# Design review: a nanobody against a Chitinophagaceae DUF386 protein

The target is a DUF386 domain-containing protein from Chitinophagaceae.

Target sequence: MIIDHLSHCERWFHLGPLFEKAFRYLQETDWQNLESGKYAIEGDRLFAIVQEYETKDAAGEQMESHRTYTDIQYLISGSEQMGLSIAADQTITRPYNPEDDYQLYGNSPDNFVQFHPGMFAVFYPTDLHAPCLHPQEQPVKVKKVVIKVMND

Starting nanobody, numbered sequentially along the chain: QVQLVESGGGSVQPGESLRLSCQASGRSISNLAMAWYRQAPGKQRELVARIILLGLQKYGDSAWGRFTISRDNTRNTVYLQMTSLNVEDTAVYYCNGGDSDDPRAEDREEYWGRGTQVTVSS

Predicted complex (target, then binder):
């Protein structure tokens, strides 16, 4: 799990050529002015999902994980809290489904982190996360891009 | 002054492929977000594919997995490679260019070709 600001992303280029390409696209693209949707960067190996939503209450939200892709979640505008855990002894509530690359867990997050514009997180397959939560008791409008980086 | 001219349309059978071309003149496409739209009889015009300035590619739902947009800045040309065509792909296909990656931008300069007919029938 990595949590950093985009201004420091060059220290993470060594993660691999797809990560370097992803970070360079994050630096160079005017995400605020792009429509929501799915954008191909390098076929199904590297793509972006531009999302706009309102944050939701943490109560009843489950942590998720992915297997085929590692996420780079970059906050464009708004703010959100993310619930986080490292995979260990968590209870699976929805088994992995390869069609949506998604598994759910019933445990409460061990930690919560506040995200602000310009921050990103890298979630590897073992990084459990519950994104899109209120930073406080009220919904906040968020624009975010999730870069999907295919694992080897 | 800016002109977009489509070519490569025609009649094909289901399952076949076509490649559409859009030749631009009067302005370089390297500074434009380029797109293909289509309009079938009695339907609203819909996005098929857009390639933005940095090369990100957005596809309409019906084009996903079958169509590929690309550009050649040295030839000032945009392409749409279409594969696995079916009868629902029958439409006039229009080339589009704009000076903003956001098609909703208020002051966007926008250019349209005259269209090229694609007909898929058995």
């Amino acid at each position: 799990m990595i949590i950093d600001h985009l201004s420091h992303c060059e220290r993470w280029f060594h993660l691999g050529p797809l990560f370097e390409k992803a970070f360079r696209y994050l630096q160079e693209t005017d995400w605020q002015n792009l429509e929501s949707g799915k954008y191909a960067i390098e076929g199904d190996r590297l793509f972006a999902i531009v999302q706009e939503y309102e944050t939701k209450d943490a109560a009843g939200e489950q942590m998720e994980s992915h297997r085929t892709y590692t996420d780079i979640q970059y906050l464009i505008s708004g703010s959100e809290q993310m619930g986080l855990s490292i995979a260990a002894d968590q209870t699976i509530t929805r088994p992995y489904n390869p069609e949506d690359d998604y598994q759910l867990y019933g445990n409460s997050p061990d930690n919560f982190v506040q995200f602000h514009p310009g921050m990103f997180a890298v979630f590897y397959p073992t990084d459990l996360h519950a994104p899109c939560l209120h930073p406080q008791e009220q919904p906040v409008k968020v624009k975010k891009v999730v870069i999907k980086v295919m694992n080897d | 002054q800016v002109q977009l001219v489509e070519s490569g349309g025609g009649s094909v059978q289901p399952g076949e492929s076509l490649r559409l071309s859009c030749q631009a003149s009067g302005r370089s496409i390297s500074n434009l977000a380029m797109a293909w739209y289509r309009q079938a009889p009695g339907k609203q015009r819909e996005l098929v594919a857009r390639i933005i300035l940095l090369g990100l590619q957005k596809y309409g739902d019906s084009a996903w997995g079958r169509f590929t947009i690309s550009r050649d800045n040295t030839r000032n040309t945009v392409y749409l490679q279409m594969t696995s065509l079916n009868v629902e792909d029958t439409a006039v296909y229009y080339c589009n260019g704009g000076d903003s990656d956001d098609p909703r931008a208020e002051d966007r300069e926008e250019y349209w070709g005259r269209g090229t007919q694609v007909t898929v029938s058995s």

Every structure and binding outcome described here is computed, not measured.

## 1. Y59M

In the starting design, our first reference, the binder's CDR2 residue Y59 has no steady contact with the target. The sequence containing Y59M is predicted to bind more tightly and becomes the reference. M59 forms a backbone-to-backbone hydrogen bond with target K38. Since that bond uses no side-chain atoms, methionine may help indirectly, by letting the chain settle against the target's strand.

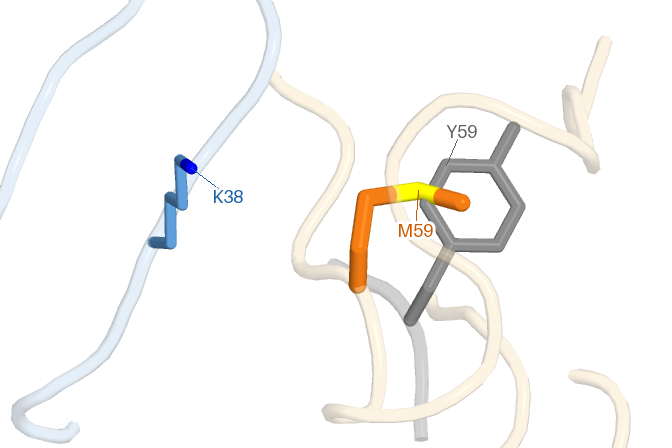
Y59M near target K38, with the old side chain in gray, the new one in orange and target residues in blue. The close-ups each come from a single predicted structure, whose polar contacts are dashed; the text follows the consensus of the predictions, so the two can differ.

## 2. G55I, L56A and P103G

In CDR2, G55 grazes target A40, while L56 nestles against target Y25, T29, W31, Y39 and I41. P103 in CDR3 rests on target E35. Following these mutations, the binder is expected to bind far less tightly, and the reference stands. No reliable bound structure emerges. Alanine probably leaves the largely hydrophobic patch around position 56 underfilled, though either other mutation could contribute.

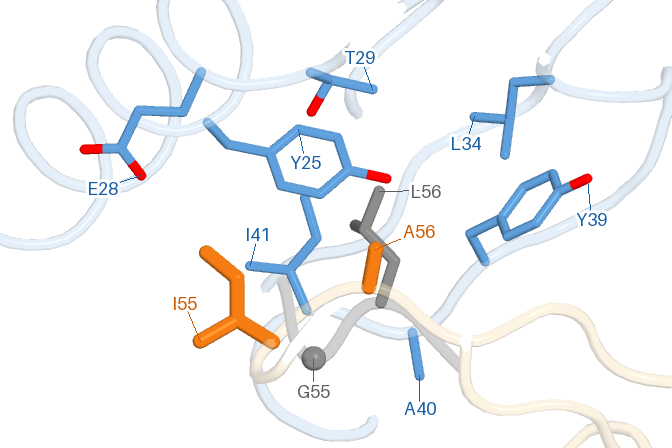
L56A and G55I with target Y25, E28, T29, L34, Y39, A40 and I41.

## 3. L54V, L56N and D101T

L54 in CDR2 makes a backbone hydrogen bond to target Y25 and lies against target E28 and T29. L56 covers the hydrophobic patch, and D101 in CDR3 brushes target L34. From what the model says, this combination likely diminishes binding sharply, so it is dropped. The binder's placement becomes uncertain. Burying a polar asparagine in the patch is a plausible cause, but it is not tested alone.

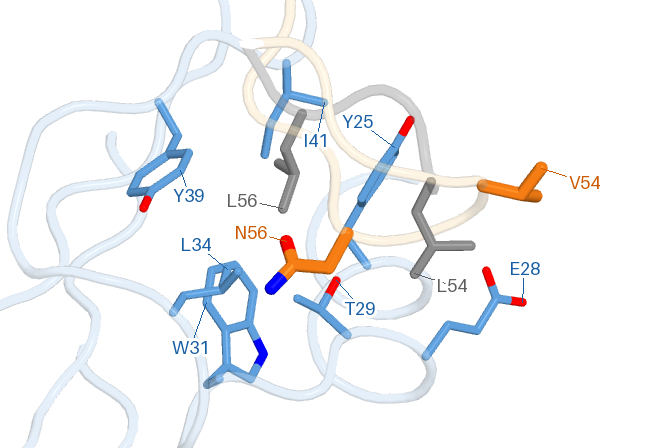
L56N and L54V laid onto the earlier design's pose, with target Y25, E28, T29, W31, L34, Y39 and I41.

## 4. Q57L

Q57 in CDR2 pairs its backbone with that of target A40 and also packs against it. Q57L is likely a large setback for predicted binding and is not kept. L57 retains the hydrogen bond but not the packing. Leucine's shape may suit this strand pairing poorly, although the contacts do little to explain so large a drop.

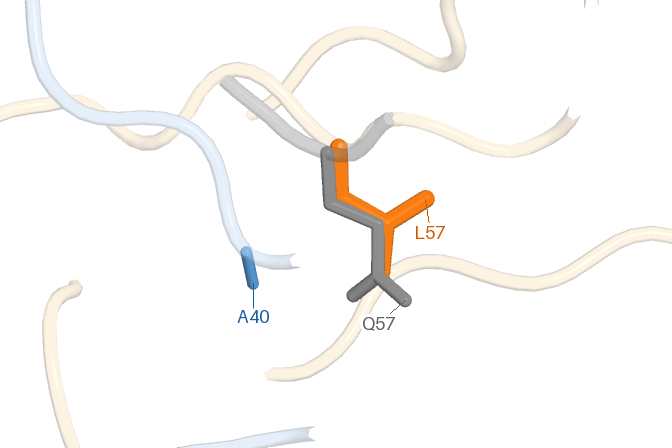
Q57L beside target A40.

## 5. I52L, Q57V and D102N

I52 in CDR2 touches target L34, Q57 pairs with target A40, and D102 in CDR3 only skims target N33 and E35. The sequence containing these mutations is predicted to bind more tightly, and all three enter the reference.

L52 reaches target Y39 as well as L34, V57 keeps the backbone bond, and N102 packs on target N33 and hydrogen-bonds to its backbone. The binder's R104 gains a salt bridge to target E35, while L54 loses touch with target T29. Valine's preference for strands may suit position 57, but this mutant cannot apportion the credit. Like leucine, valine gives up the packing on A40, so that loss alone is unlikely to explain mutant 4.

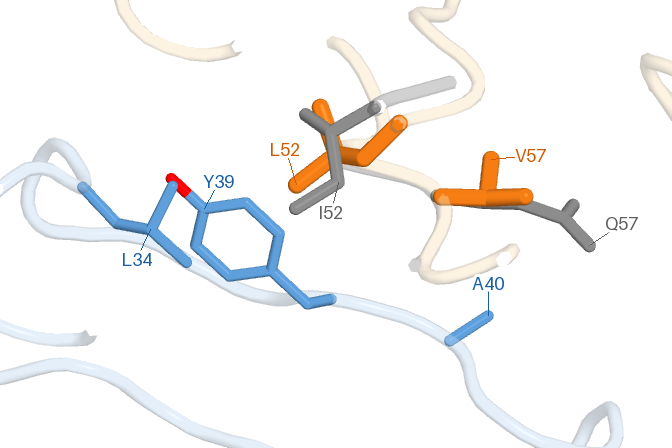
Q57V and I52L with target L34, Y39 and A40.

## 6. L56M

L56 sits against target Y25, T29, W31, Y39 and I41. Following L56M, the binder is expected to bind about as tightly as the reference, which stays unchanged. Methionine covers the same residues, though the backbone bond between M59 and target K38 disappears. The patch appears to accept either of these large aliphatic side chains.

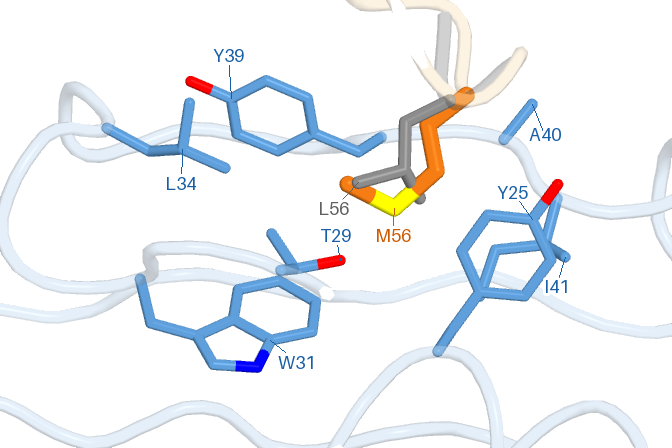
L56M with target Y25, T29, W31, L34, Y39, A40 and I41.

## 7. L52I

L52 spans target L34 and Y39. From what the model says, reverting it to isoleucine likely diminishes binding, so leucine stays. I52 keeps L34 but misses Y39, and L54 regains target T29. Leucine branches farther from the backbone, which probably lets it reach both residues. This supports a real share for I52L in the gain of mutant 5.

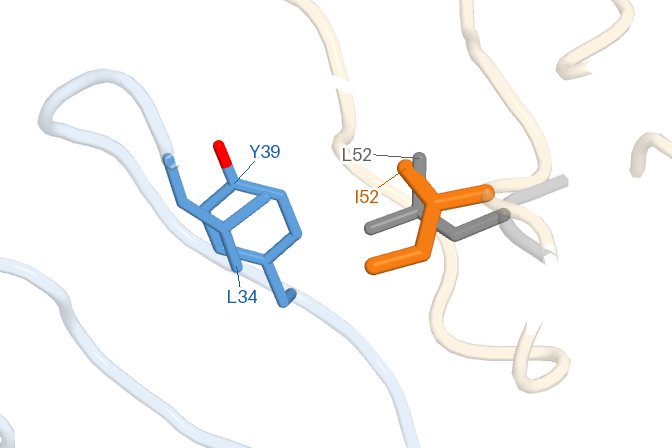
L52I with target L34 and Y39.

## 8. R50L, L52M and V57L

In this reference, R50 of CDR2 is only just in contact with target E35. L52 spans target L34 and Y39, and V57 pairs with target A40. Together, these mutations are likely a major setback for predicted binding and are discarded. The model finds no convincing complex. Leucine at 57 is suspect after mutant 4, but removing a positive charge near E35 or reshaping position 52 could also matter.

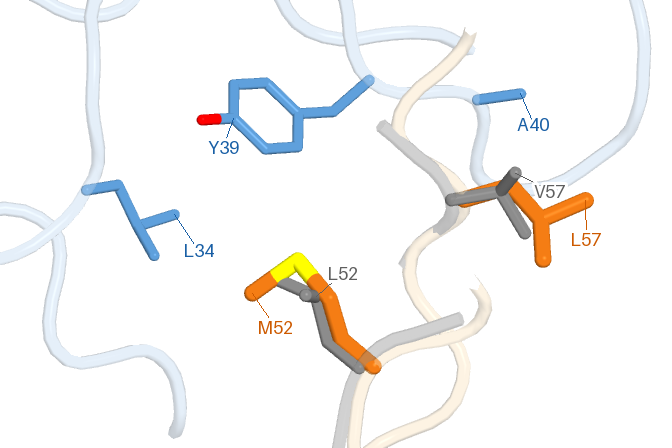
V57L and L52M with target L34, Y39 and A40.

## 9. L56M, K58H and G98A

L56 fills the hydrophobic patch. K58 in CDR2 forms a salt bridge with target E35 and leans on target Y39, while G98 in CDR3 has no lasting target contact. The sequence containing all three mutations is predicted to bind more tightly and becomes the reference.

M56 preserves the patch contacts, and H58 both packs on Y39 and hydrogen-bonds to it, giving up the salt bridge. A98 stays clear of the target. The N102 hydrogen bond to target N33 and the R104 salt bridge to E35 are also lost. L56M alone was neutral, so histidine's fit against tyrosine is an attractive explanation, though an indirect effect of A98 or of the combination remains possible.

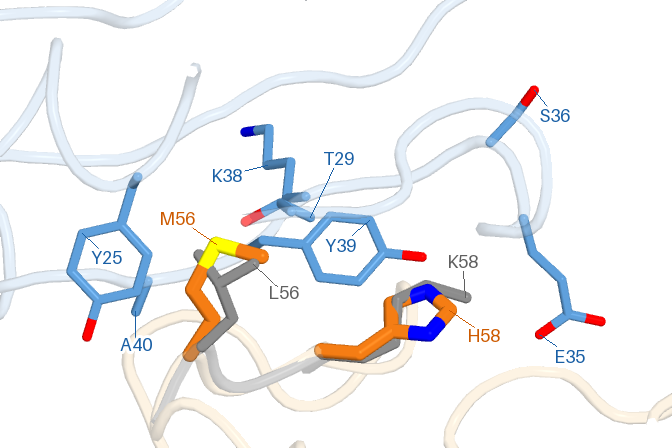
L56M and K58H with target Y25, T29, E35, S36, K38, Y39 and A40.

## 10. L52R, N102M and R104F

L52 lies on target L34 and Y39. In CDR3, N102 packs on target N33, which R104 barely reaches. Following these mutations, the binder is expected to bind much less tightly, and the reference holds. No trustworthy arrangement is found. A charge at the hydrophobic contact of position 52 may be costly, as may two greasy side chains near polar N33.

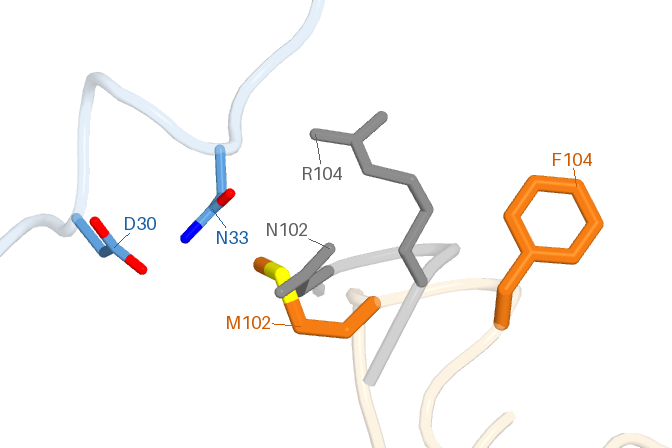
N102M and R104F laid onto the earlier design's pose, with target D30 and N33.

## 11. L52F, H58K and N102G

L52 touches target L34 and Y39, H58 packs on and hydrogen-bonds to Y39, and N102 rests on target N33. From what the model says, this trio likely diminishes binding greatly, and none of it is kept.

F52 still touches both partners. K58 stays against Y39 but trades the hydrogen bond for a salt bridge to target E35, and the one R50 makes to E35 in this reference is lost. G102 leaves N33. The lost contacts or the bulk of phenylalanine could be responsible, and the new salt bridge evidently does not compensate.

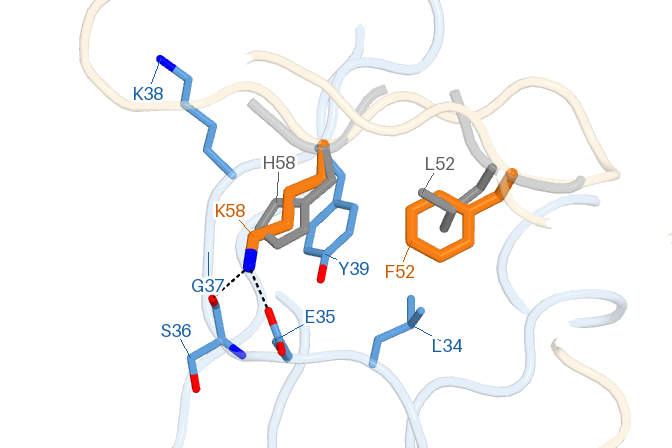
H58K and L52F with target L34, E35, S36, G37, K38 and Y39.

## 12. L54I, D101E and R104K

L54 makes its backbone bond to target Y25 and packs on target E28. D101 grazes target N33 and L34, and R104 grazes N33. These conservative mutations are likely a wash for predicted binding, so the reference remains. I54 keeps its predecessor's contacts and adds packing on target Y25 and T29. E101 just brushes L34, and K104 has no steady contact. The extra packing brings no net gain, perhaps because it lies at the rim of the interface.

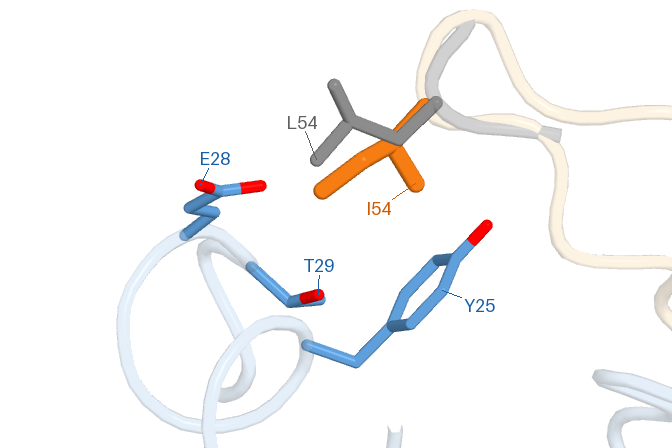
L54I with target Y25, E28 and T29.

## 13. L54A, G55K and D101K

L54 engages target Y25 and E28, G55 skims Y25, and D101 skims target N33 and L34. The sequence containing these mutations is predicted to bind far more loosely and is set aside. A54 keeps the backbone bond but loses E28, K55 scarcely meets target A40, and K101 finds no stable partner. L52 also slips off L34. Reduced packing is a likely factor, and replacing glycine may strain the CDR2 turn.

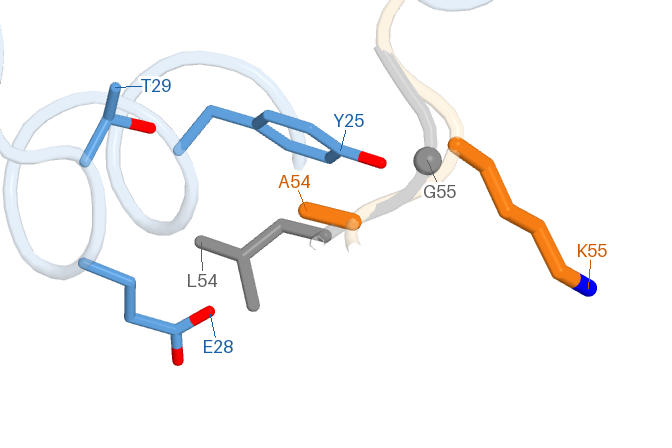
L54A and G55K with target Y25, E28 and T29.

## 14. G55F, H58T and D101H

G55 and D101 make only glancing contacts, with target Y25 and with target N33 and L34 respectively, whereas H58 packs on and hydrogen-bonds to target Y39. Following these mutations, the binder is expected to bind far less tightly, leaving the reference in place. The model cannot position it with confidence. Threonine may be too short to engage Y39, and phenylalanine may not fit the turn.

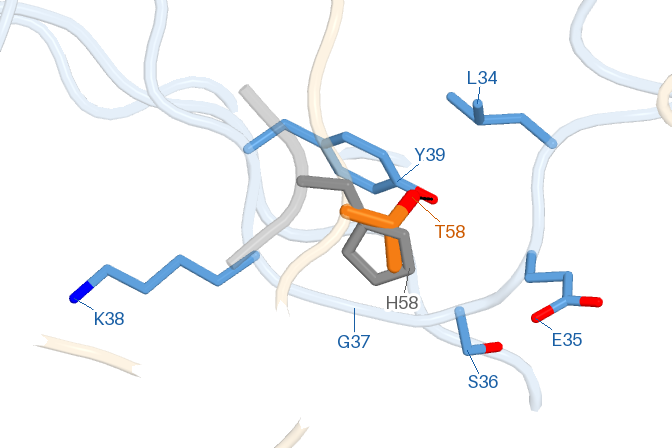
H58T with target L34, E35, S36, G37, K38 and Y39.

## 15. M59Y

M59 pairs its backbone with target K38. From what the model says, restoring tyrosine likely has no appreciable effect on binding, and methionine is retained. Y59 keeps the bond and adds packing on target A40. The pairing therefore does not require methionine, and the advantage seen in mutant 1 appears to depend on the surrounding sequence.

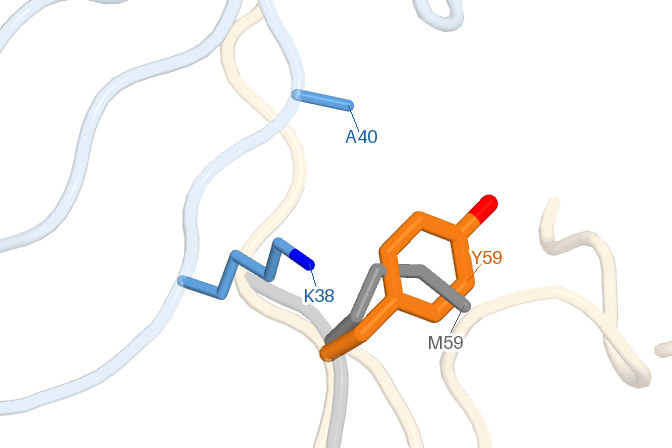
M59Y with target K38 and A40.

## 16. M56D

M56 contacts target Y25, T29, W31, Y39 and I41. M56D is likely a severe setback for predicted binding and is not adopted. No dependable complex is obtained, and here a single mutation is responsible. Aspartate is short and charged, so it probably underfills the patch and pays heavily for shedding water. That fits the results of the mutants carrying alanine or asparagine here.

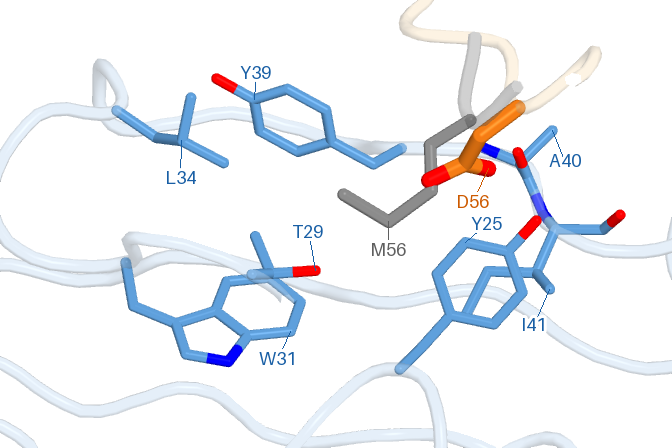
M56D laid onto the earlier design's pose, with target Y25, T29, W31, L34, Y39, A40 and I41.

## 17. L52H, L54I and D101Y

L52 packs on target L34 and Y39, L54 engages target Y25 and E28, and D101 lightly touches target N33 and L34. The sequence containing these mutations is predicted to bind much more loosely, and the reference is unchanged. H52 barely reaches either partner. I54 keeps the backbone bond and packs on target Y25 and T29 instead of E28, while Y101 packs on N33 and L34. Since L54I was tolerated in mutant 12, weakened packing at 52 is the likelier cause, though Y101 cannot be cleared.

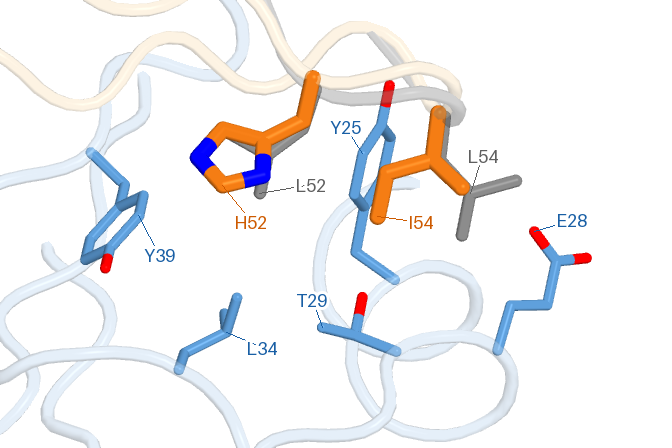
L54I and L52H with target Y25, E28, T29, L34 and Y39.

## The final design

Mutant 9 is the best overall. It carries I52L, L56M, Q57V, K58H, Y59M, G98A and D102N, and is predicted to bind far better than the start, with a confidently modelled interface.

Final sequence: QVQLVESGGGSVQPGESLRLSCQASGRSISNLAMAWYRQAPGKQRELVARILLLGMVHMGDSAWGRFTISRDNTRNTVYLQMTSLNVEDTAVYYCNGADSDNPRAEDREEYWGRGTQVTVSS

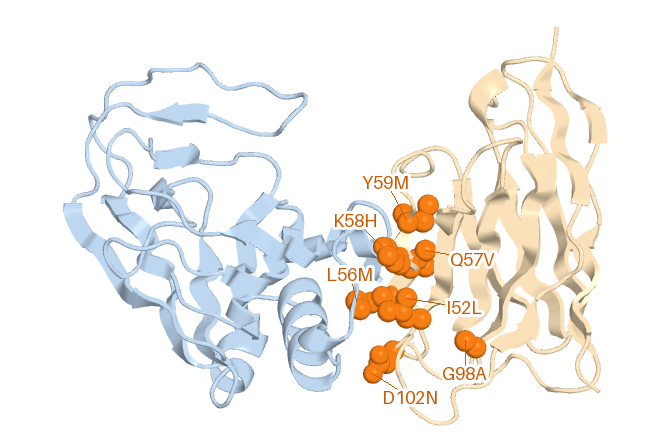
The final complex, with the target in pale blue, the binder in pale orange and side chains that differ from the start as orange spheres.

## What this target wants

The predictions favor an interface carried by CDR2. Position 56 needs a large aliphatic side chain, leucine or methionine, against target Y25, T29, W31, Y39 and I41. Position 52 does best with leucine spanning target L34 and Y39. Position 54 accepts leucine or isoleucine, with its backbone bonded to target Y25.

Along the target's strand, the favored design pairs the backbones of binder residues 57 and 59 with target A40 and K38, using valine at 57 and either methionine or tyrosine at 59. It places histidine at 58 against target Y39, though that benefit is never isolated. Around this core, R50 forms a salt bridge with target E35, framework W64 packs on target K38, A40 and F47, and N102 rests on target N33.

The predictions argue most directly against aspartate at 56, leucine at 57 and isoleucine at 52. Small or polar residues at 56, polar or aromatic ones at 52, and large replacements for G55 also fare badly, although only in combination with other mutations.